Q: The target is a NUDIX hydrolase with this sequence: MSESLEGDGPLADRFEERPVVASETVFRGRVWDVVSETVDLGEAGAVTREFVRHPGAVAVAAVDAEGRIALIQQYRHPVRTFEWEIPAGLLDVEGEAPHVGAARELHEEADLVAGTWHVLADYVSSPGGLDEALRIYLARDLSPVPHEDRHTRDGEELGMPLRWVPLEQVRDAFLAGDLHNATMGIAALAALASREQGWSTLRPVDAPWPRRSA

The starting binder is a 123-residue nanobody: EVQLVESGGGLVQAGGSLRLFCAASGFTIRNAQTAWLRQAPGKRREWVATIGRYIPIFYADSVKDRFTISRDNAKNTVSLQMNSLKPEDTAIYFCARVESRSRGGGKRAIQYWGQGTQVTVSS

Predicted complex (target, then binder):
């Protein structure tokens, strides 16, 4: 009955790389590279997959004492949408700890400083086409940056509105199909679930991250 | 031209102290994020501490409560006070400045590096 099938073990992903027998960058983009890798699957033979190599990302669920999350709106051309999102940034600073990068992005995108930081959730965004790993932090004990010291925005960041939205309203709008950003949706749902459990699910900022991009 | 120059490295006995300095020119450190990193022989470069105007001061767990990062805006320098040094603190120490020019995924951060200063902690 309890055979050696892996379905009997703990419910956890396994991070086990198969042998890569060939690897080539076939396009070098401004931010993304596309690679083509041939992987040895043993009896199944070798297969070739093209995917986007991604530096990884961090995102910030900034939640105030009233249970509202800071949302920013940004135009995303690949999906032709003005999306409501949470502050986020790439892990493209050599040597920078991910939570330090998250704090920087919170200031730059939302003009906020947080006194309390935890890991809320980790996820893989679209593993069929890119190797992005994303860590979502919960940031609490928020203070605004004084108006005279706020980050100057340009380009596609010009005119990025900020809204404080109750977590329950984000949940309801996401479930109604009115909000679509995965990182924001996961953040709001995870924050609600964690709060229901007395925040016992939160992990320290340096919690292990098996698929660490760096 | 942006430049960062580290100084203050040297040889010290375990349990001793050193103070490292990072002199900046071509920009004002008051509004910049500045980090100390270190690279031990045969190891990857490791983050140590970060100071910025509107972020908390952060330390790596391995140095917390022993190292203190600080900024002198008048001298345009960042320093790292290193106390209770251990042999595993032996490394080349670098300071780095990060400049972020755009929000979202469109632009990459720009990093500027110093040449590093050697710290050797003897047992």
């Amino acid at each position: 009955m309890s055979e050696s099938l892996e379905g009997d073990g703990p419910l956890a992903d396994r991070f086990e790389e198969r042998p890569v027998v060939a690897s080539e960058t076939v396009f070098r983009g401004r931010v993304w590279d596309v690679v083509s890798e041939t992987v040895d699957l043993g009896e199944a033979g070798a297969v070739t997959r093209e995917f986007v190599r991604h530096p990884g990302a961090v995102a910030v669920a900034a939640v105030d004492a009233e249970g509202r999350i800071a949302l920013i709106q940004q135009y995303r051309h690949p999906v032709r949408t003005f999306e409501w999102e949470i502050p986020a940034g790439l892990l493209d600073v050599e040597g920078e700890a991910p939570h330090v990068g998250a704090a920087r992005e919170l200031h730059e995108e939302a003009d906020l400083v947080a006194g309390t930081w935890h890991v809320l959730a980790d996820y893989v965004s679209s593993p069929g086409g890119l190797d992005e790993a994303l860590r979502i932090y919960l940031a609490r004990d928020l203070s605004p940056v004084p108006h005279e010291d706020r980050h100057t925005r340009d380009g596609e960041e010009l005119g990025m509105p900020l809204r404080w939205v109750p977590l329950e309203q984000v949940r309801d709008a996401f479930l109604a199909g009115d909000l679509h950003n995965a990182t924001m949706g996961i953040a709001a749902l995870a924050a609600l679930a964690s709060r229901e459990q007395g925040w016992s699910t939160l992990r320290p900022v340096d919690a292990p991250w098996p698929r660490r991009s760096a | 031209e942006v430049q960062l120059v580290e100084s203050g490295g040297g040889l010290v006995q375990a349990g001793g102290s050193l103070r490292l300095f990072c002199a900046a020119s071509g920009f004002t450190i008051r509004n910049a994020q500045t980090a100390w990193l270190r690279q031990a022989p045969g190891k990857r470069r490791e983050w140590v501490a970060t100071i910025g105007r509107y972020i908390p001061i952060f330390y790596a767990d391995s140095v917390k409560d022993r190292f203190t990062i600080s900024r002198d805006n008048a001298k345009n320098t960042v320093s790292l006070q290193m106390n209770s040094l251990k042999p595993e603190d032996t490394a080349i120490y670098f300071c780095a400045r990060v400049e972020s020019r755009s929000r979202g995924g469109g632009k990459r951060a720009i990093q500027y590096w110093g040449q590093g200063t050697q710290v050797t902690v003897s047992s």

Where does it sit?

A: It covers the target's helical stretch from His99 to Glu109, nearby strand residues, and acidic loops around Asp92 and Asp149. Numbering is sequential along each chain, rather than by an antibody scheme. All structures and binding outcomes here come from computed models of the complex, not from measurement.

Q: The first trial changes the binder with Arg53Asn and Arg103Tyr. What happens?

A: The pair is computed to be strongly unfavorable. In the starting design, CDR2's Arg53 forms a salt bridge with target Asp149, and CDR3's Arg103 rests against target Glu109. The variant has no reliable pose. Removing two positive charges beside acidic residues is a plausible cause, though their effects cannot be separated.

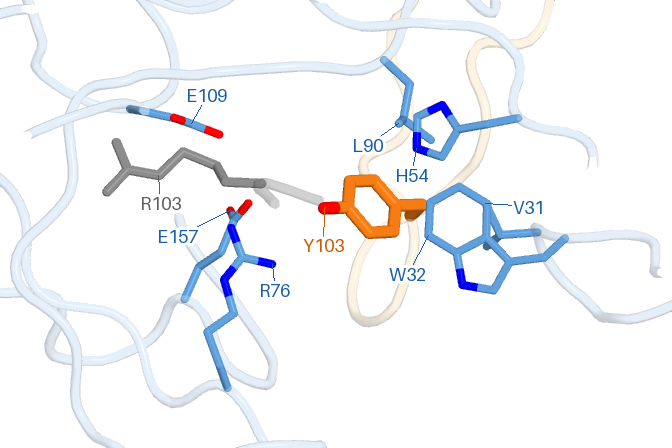
Arg103Tyr overlaid on the earlier pose near target Glu109 and Glu157, with the old side chain gray, the new one orange and target residues blue. In every panel, a dashed line is a polar contact in that particular model; some don't hold up in repeat predictions, and the text doesn't count them.

Q: What about Ile29Val?

A: It comes out ahead in the prediction and becomes the parent sequence, the best so far, on which further changes are made and judged. This CDR1 position has no stable target contact with either side chain, so contacts do not explain the gain.

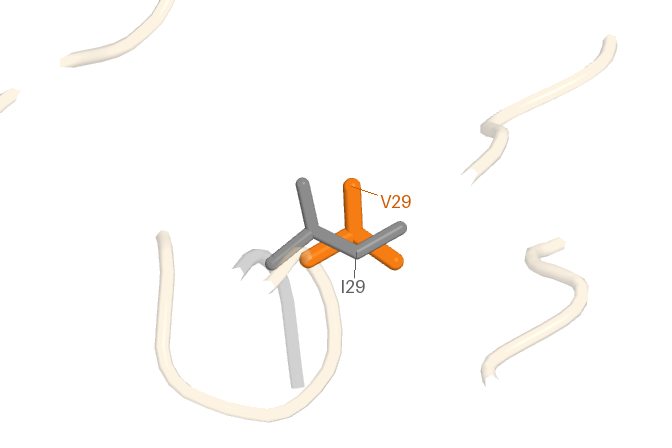
Ile29Val, with no target residue close enough to draw.

Q: How do Gln33Asp and Gln111Lys fare?

A: Together they are expected to reduce affinity, so neither is kept. In CDR1, position 33 trades a hydrogen bond to target Glu96 for a salt bridge with target Arg104. In CDR3, Gln111 lies against target Val93 and Glu94 and hydrogen-bonds to the latter's backbone, while lysine holds neither contact. The binder also shifts, losing its Ala109 backbone hydrogen bond to target Asp92. One new salt bridge apparently cannot repay those losses.

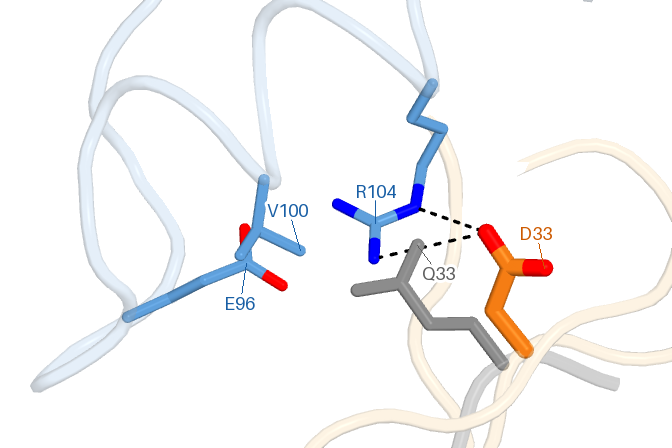
Gln33Asp beside target Glu96, Val100 and Arg104.

Q: And Ala109Leu?

A: This variant scores far below the parent sequence. Ala109, in CDR3, bonds to target Asp92 through its backbone, as leucine could in principle do too. The variant cannot be placed with confidence, leaving the cause unclear.

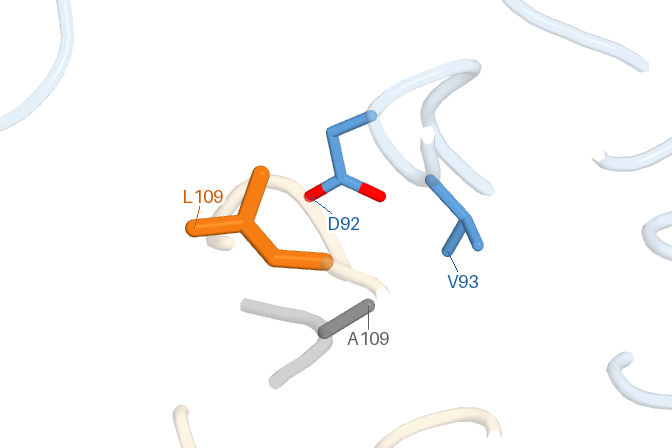
Ala109Leu overlaid on the earlier pose near target Asp92 and Val93.

Q: What do Lys107Asn and Arg108Asn do?

A: They are expected to reduce affinity sharply. Within CDR3, Lys107 forms salt bridges with target Glu105, Glu108 and Glu109, whereas Arg108 only grazes target Asp92. No dependable pose emerges. Losing the charge facing three glutamates seems the likelier problem, but neither change is tested alone.

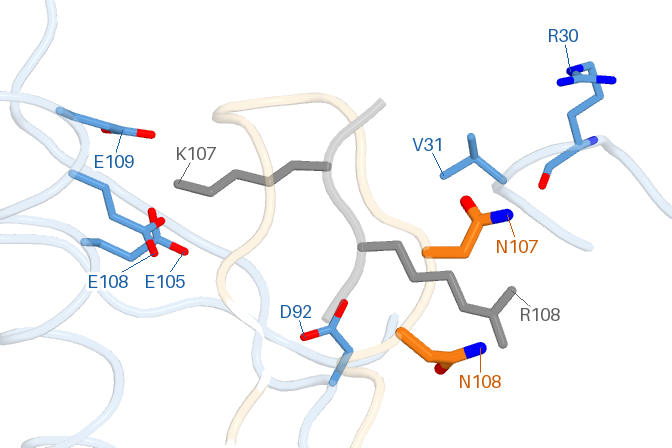
Lys107Asn and Arg108Asn overlaid on the earlier pose near target Asp92, Glu105, Glu108 and Glu109.

Q: How about Tyr54Ile with Phe58Trp?

A: That pair comes out far behind in the prediction, with no trustworthy placement. In CDR2, Tyr54 nestles among target His107, Val113, Val145 and Pro146 and hydrogen-bonds to target Asp149. Phe58 covers target His99, Val100, Ala103 and Trp117. Isoleucine lacks tyrosine's ring and hydroxyl, and tryptophan is bulkier than phenylalanine, so either could spoil the fit.

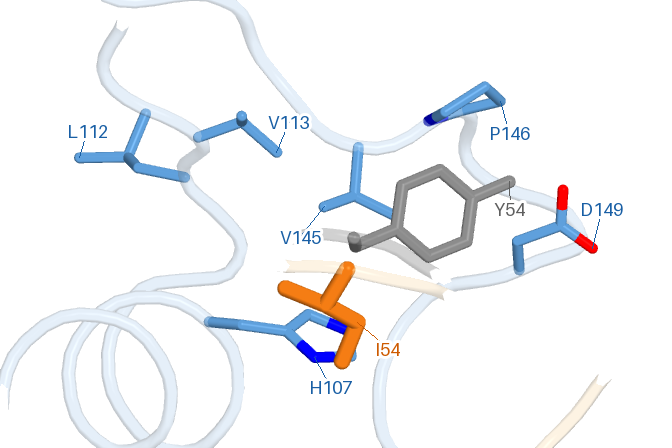
Tyr54Ile overlaid on the earlier pose among target His107, Val113, Val145, Pro146 and Asp149.

Q: What comes of Pro56Ala and Ser102Gly?

A: They are computed to be highly unfavorable, and the pose is uncertain. CDR2's Pro56 only brushes the target around Ala114 and Trp117, while CDR3's Ser102 hydrogen-bonds to target His151 and Glu157. Glycine removes the hydroxyl, and both changes may loosen their loops.

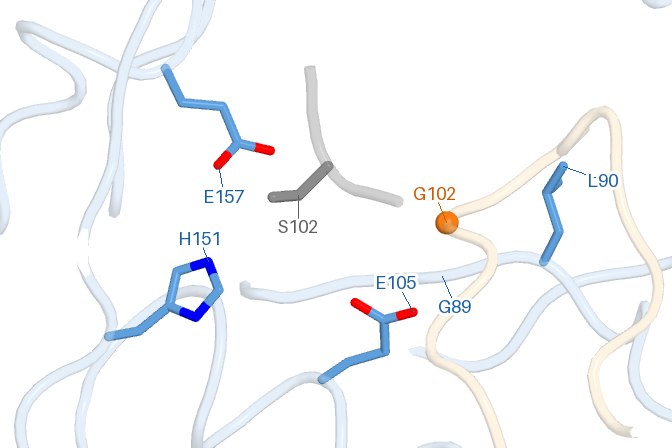
Ser102Gly overlaid on the earlier pose near target His151 and Glu157.

Q: What about Thr34Val together with Ala109Leu?

A: This combination is expected to enhance affinity, and both changes enter the parent sequence. Position 109 exchanges its backbone bond to target Asp92 for packing against target Val93 and Arg104. That arginine also gains a hydrogen bond from binder Gln33 and loses one from binder Ser100. Position 34, in CDR1, has no lasting target contact before or after. Since Ala109Leu alone falls far behind, Val34 may help indirectly, perhaps by adjusting the nanobody's internal packing.

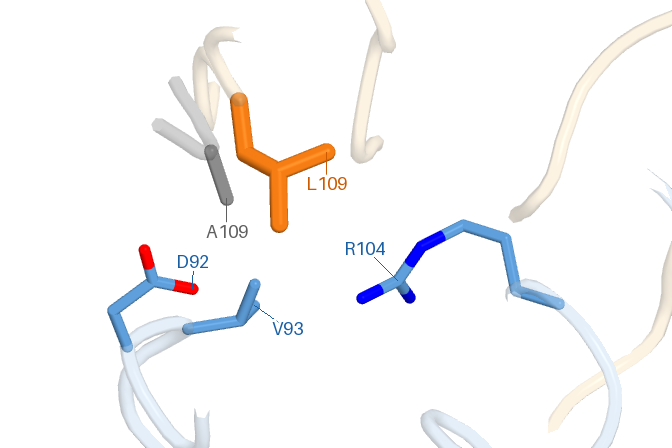
Ala109Leu beside target Asp92, Val93 and Arg104.

Q: And Ile55Leu with Gly105Glu?

A: The result scores far below the parent sequence and lacks a reliable pose. CDR2's Ile55 sits against target Ala103, and CDR3's Gly105 skims target Gly155 and Glu156. The added glutamate may be repelled by that acidic loop, or leucine's different branching may fit poorly.

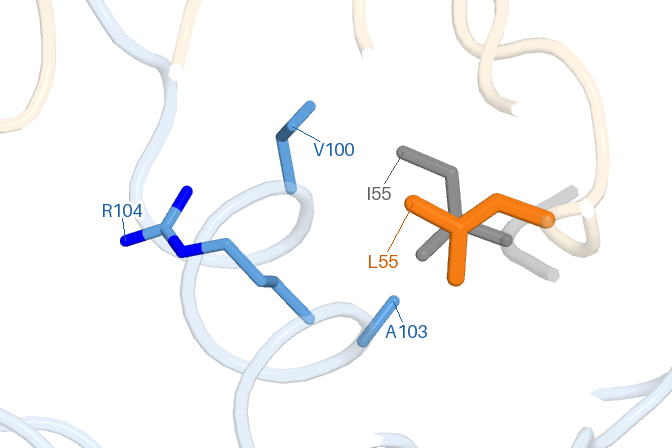
Ile55Leu overlaid on the earlier pose near target Val100, Ala103 and Arg104.

Q: How do Arg30Ser and Arg53Lys fare in the binder?

A: They are computed to be favorable, and both join the parent sequence. Lys53 preserves the salt bridge to target Asp149, consistent with positive charge being useful there. CDR1's position 30 makes no steady contact in either form, while binder Val98 gains packing against target Arg104. Neither change can take the credit alone.

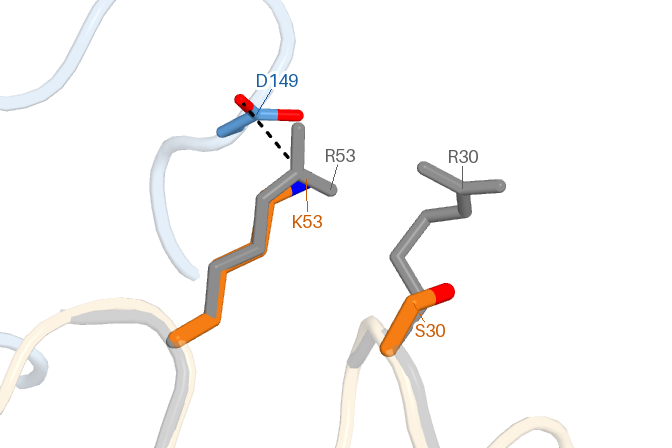
Arg53Lys and Arg30Ser, shown with target Asp149.

Q: What happens with Phe58Thr and Leu109Asp?

A: The prediction puts them far behind. Thr58 still meets target His99 and Val100 but lacks phenylalanine's contact with target Trp117. Asp109 loses leucine's packing against target Val93 and Arg104. The binder shifts, its framework Trp47 moving from target Ala97 and His99 toward the loop around Gly95. Losing hydrophobic surface at two positions probably contributes.

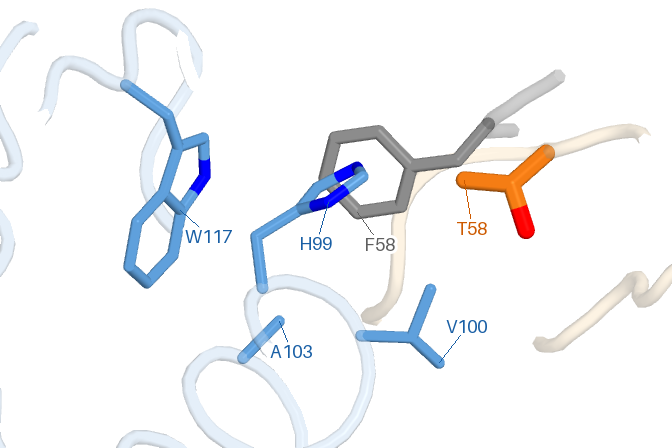
Phe58Thr beside target His99, Val100, Ala103 and Trp117.

Q: And Phe58His with Gly105Arg?

A: These are expected to reduce affinity greatly. His58 touches target Ala97, His99 and Val100 but misses Trp117, and Arg105 loses glycine's light contact with target Gly155. Again the binder shifts, with its Trp47 sliding toward target Gly95. A more polar ring may suit this patch less well, or binder position 105 may need glycine's flexibility.

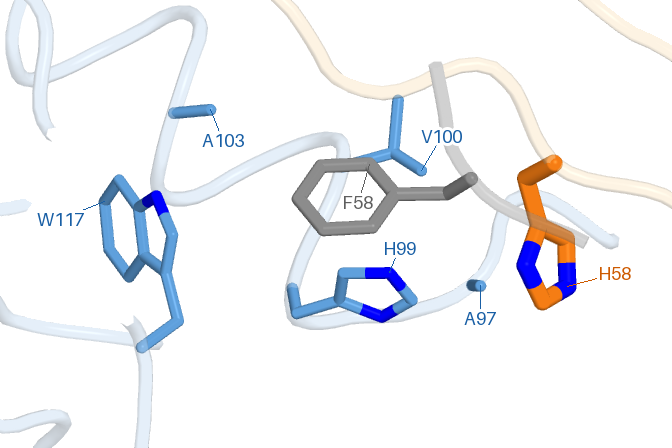
Phe58His beside target Ala97, His99, Val100 and Trp117.

Q: What do Pro56Met and Val98Leu do?

A: They score far below the parent sequence, with no convincing pose. Pro56 lightly touches target Ala103, Ala114 and Trp117, while CDR3's Val98 fits against target Val93 and Arg104. Proline may be shaping CDR2, or the larger leucine may crowd its neighbors.

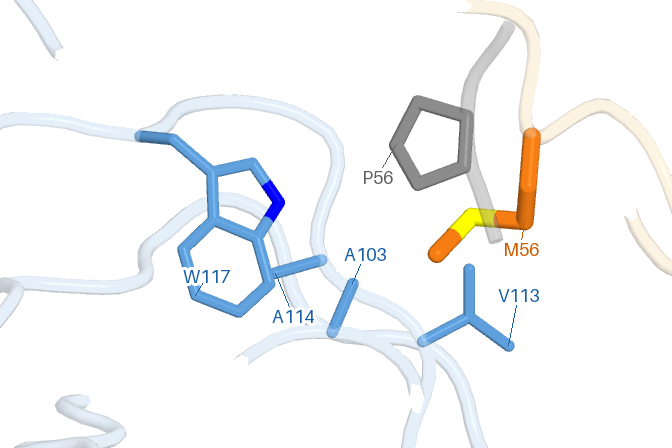
Pro56Met overlaid on the earlier pose near target Ala103, Ala114 and Trp117.

Q: What about Gly106Phe?

A: It comes out about level in the prediction and is not kept. This CDR3 glycine grazes target Asp154, Gly155 and Glu156, and the added ring finds no stable contact.

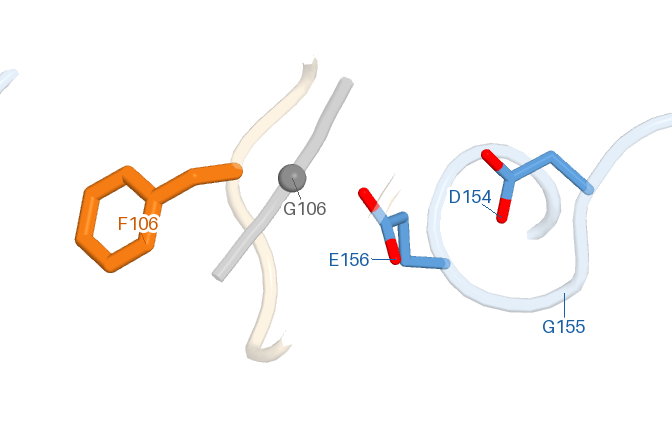
Gly106Phe near target Asp154, Gly155 and Glu156.

Q: And Gly106Ile?

A: It is computed to be roughly neutral, so the parent sequence stands. Isoleucine also fails to engage the loop that glycine brushes, suggesting that hydrophobic bulk is tolerated here but has nothing to grip.

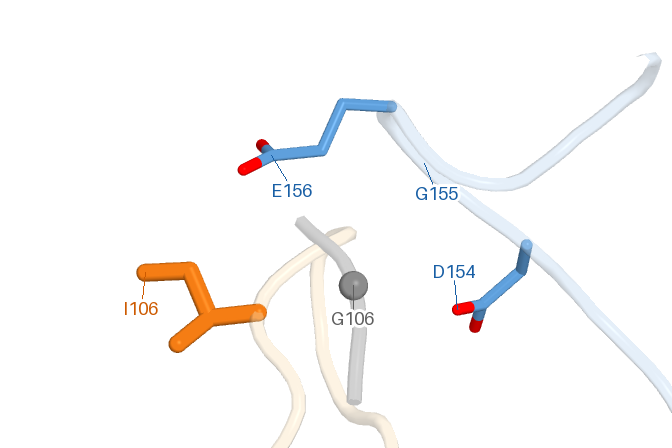
Gly106Ile near target Asp154, Gly155 and Glu156.

Q: Which design is best overall?

A: The one carrying Ile29Val, Arg30Ser, Thr34Val, Arg53Lys and Ala109Leu. It scores far above the start, with a confidently predicted interface.

Its sequence is: EVQLVESGGGLVQAGGSLRLFCAASGFTVSNAQVAWLRQAPGKRREWVATIGKYIPIFYADSVKDRFTISRDNAKNTVSLQMNSLKPEDTAIYFCARVESRSRGGGKRLIQYWGQGTQVTVSS

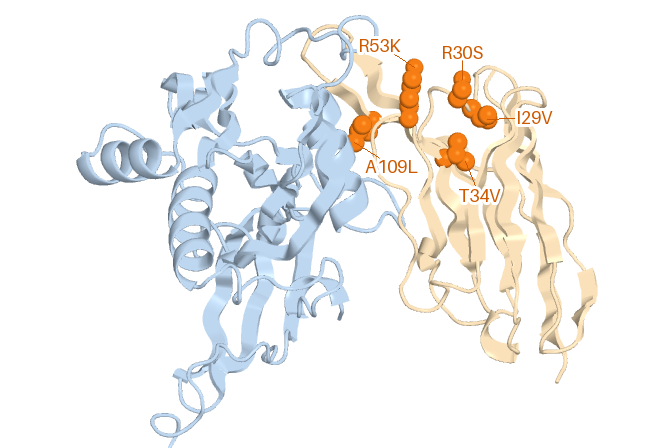
The final complex, with the target pale blue, the binder pale orange and side chains that differ from the start as orange spheres.

Q: What does this target want from a binder?

A: The predictions favor positive charges facing its acidic residues: binder Lys53 at target Asp149, and binder Lys107 at target Glu105, Glu108 and Glu109. They favor CDR2 aromatics, with Tyr54 beside target His107 and Phe58 reaching target Trp117, alongside framework Trp47 on the helix. Target Val93 and Arg104 take aliphatic packing from binder Val98 and Leu109, the leucine favored only with Val34. Binder Gln33, Ser100, Ser102 and Gln111 supply hydrogen bonds.

Because most changes come in pairs, the warnings are tentative. The predictions argue against neutralizing binder positions 53 and 107, replacing Tyr54 or Phe58, putting an acid at 109, and disturbing Pro56 or Gly105, which may shape their loops despite scarcely meeting the target.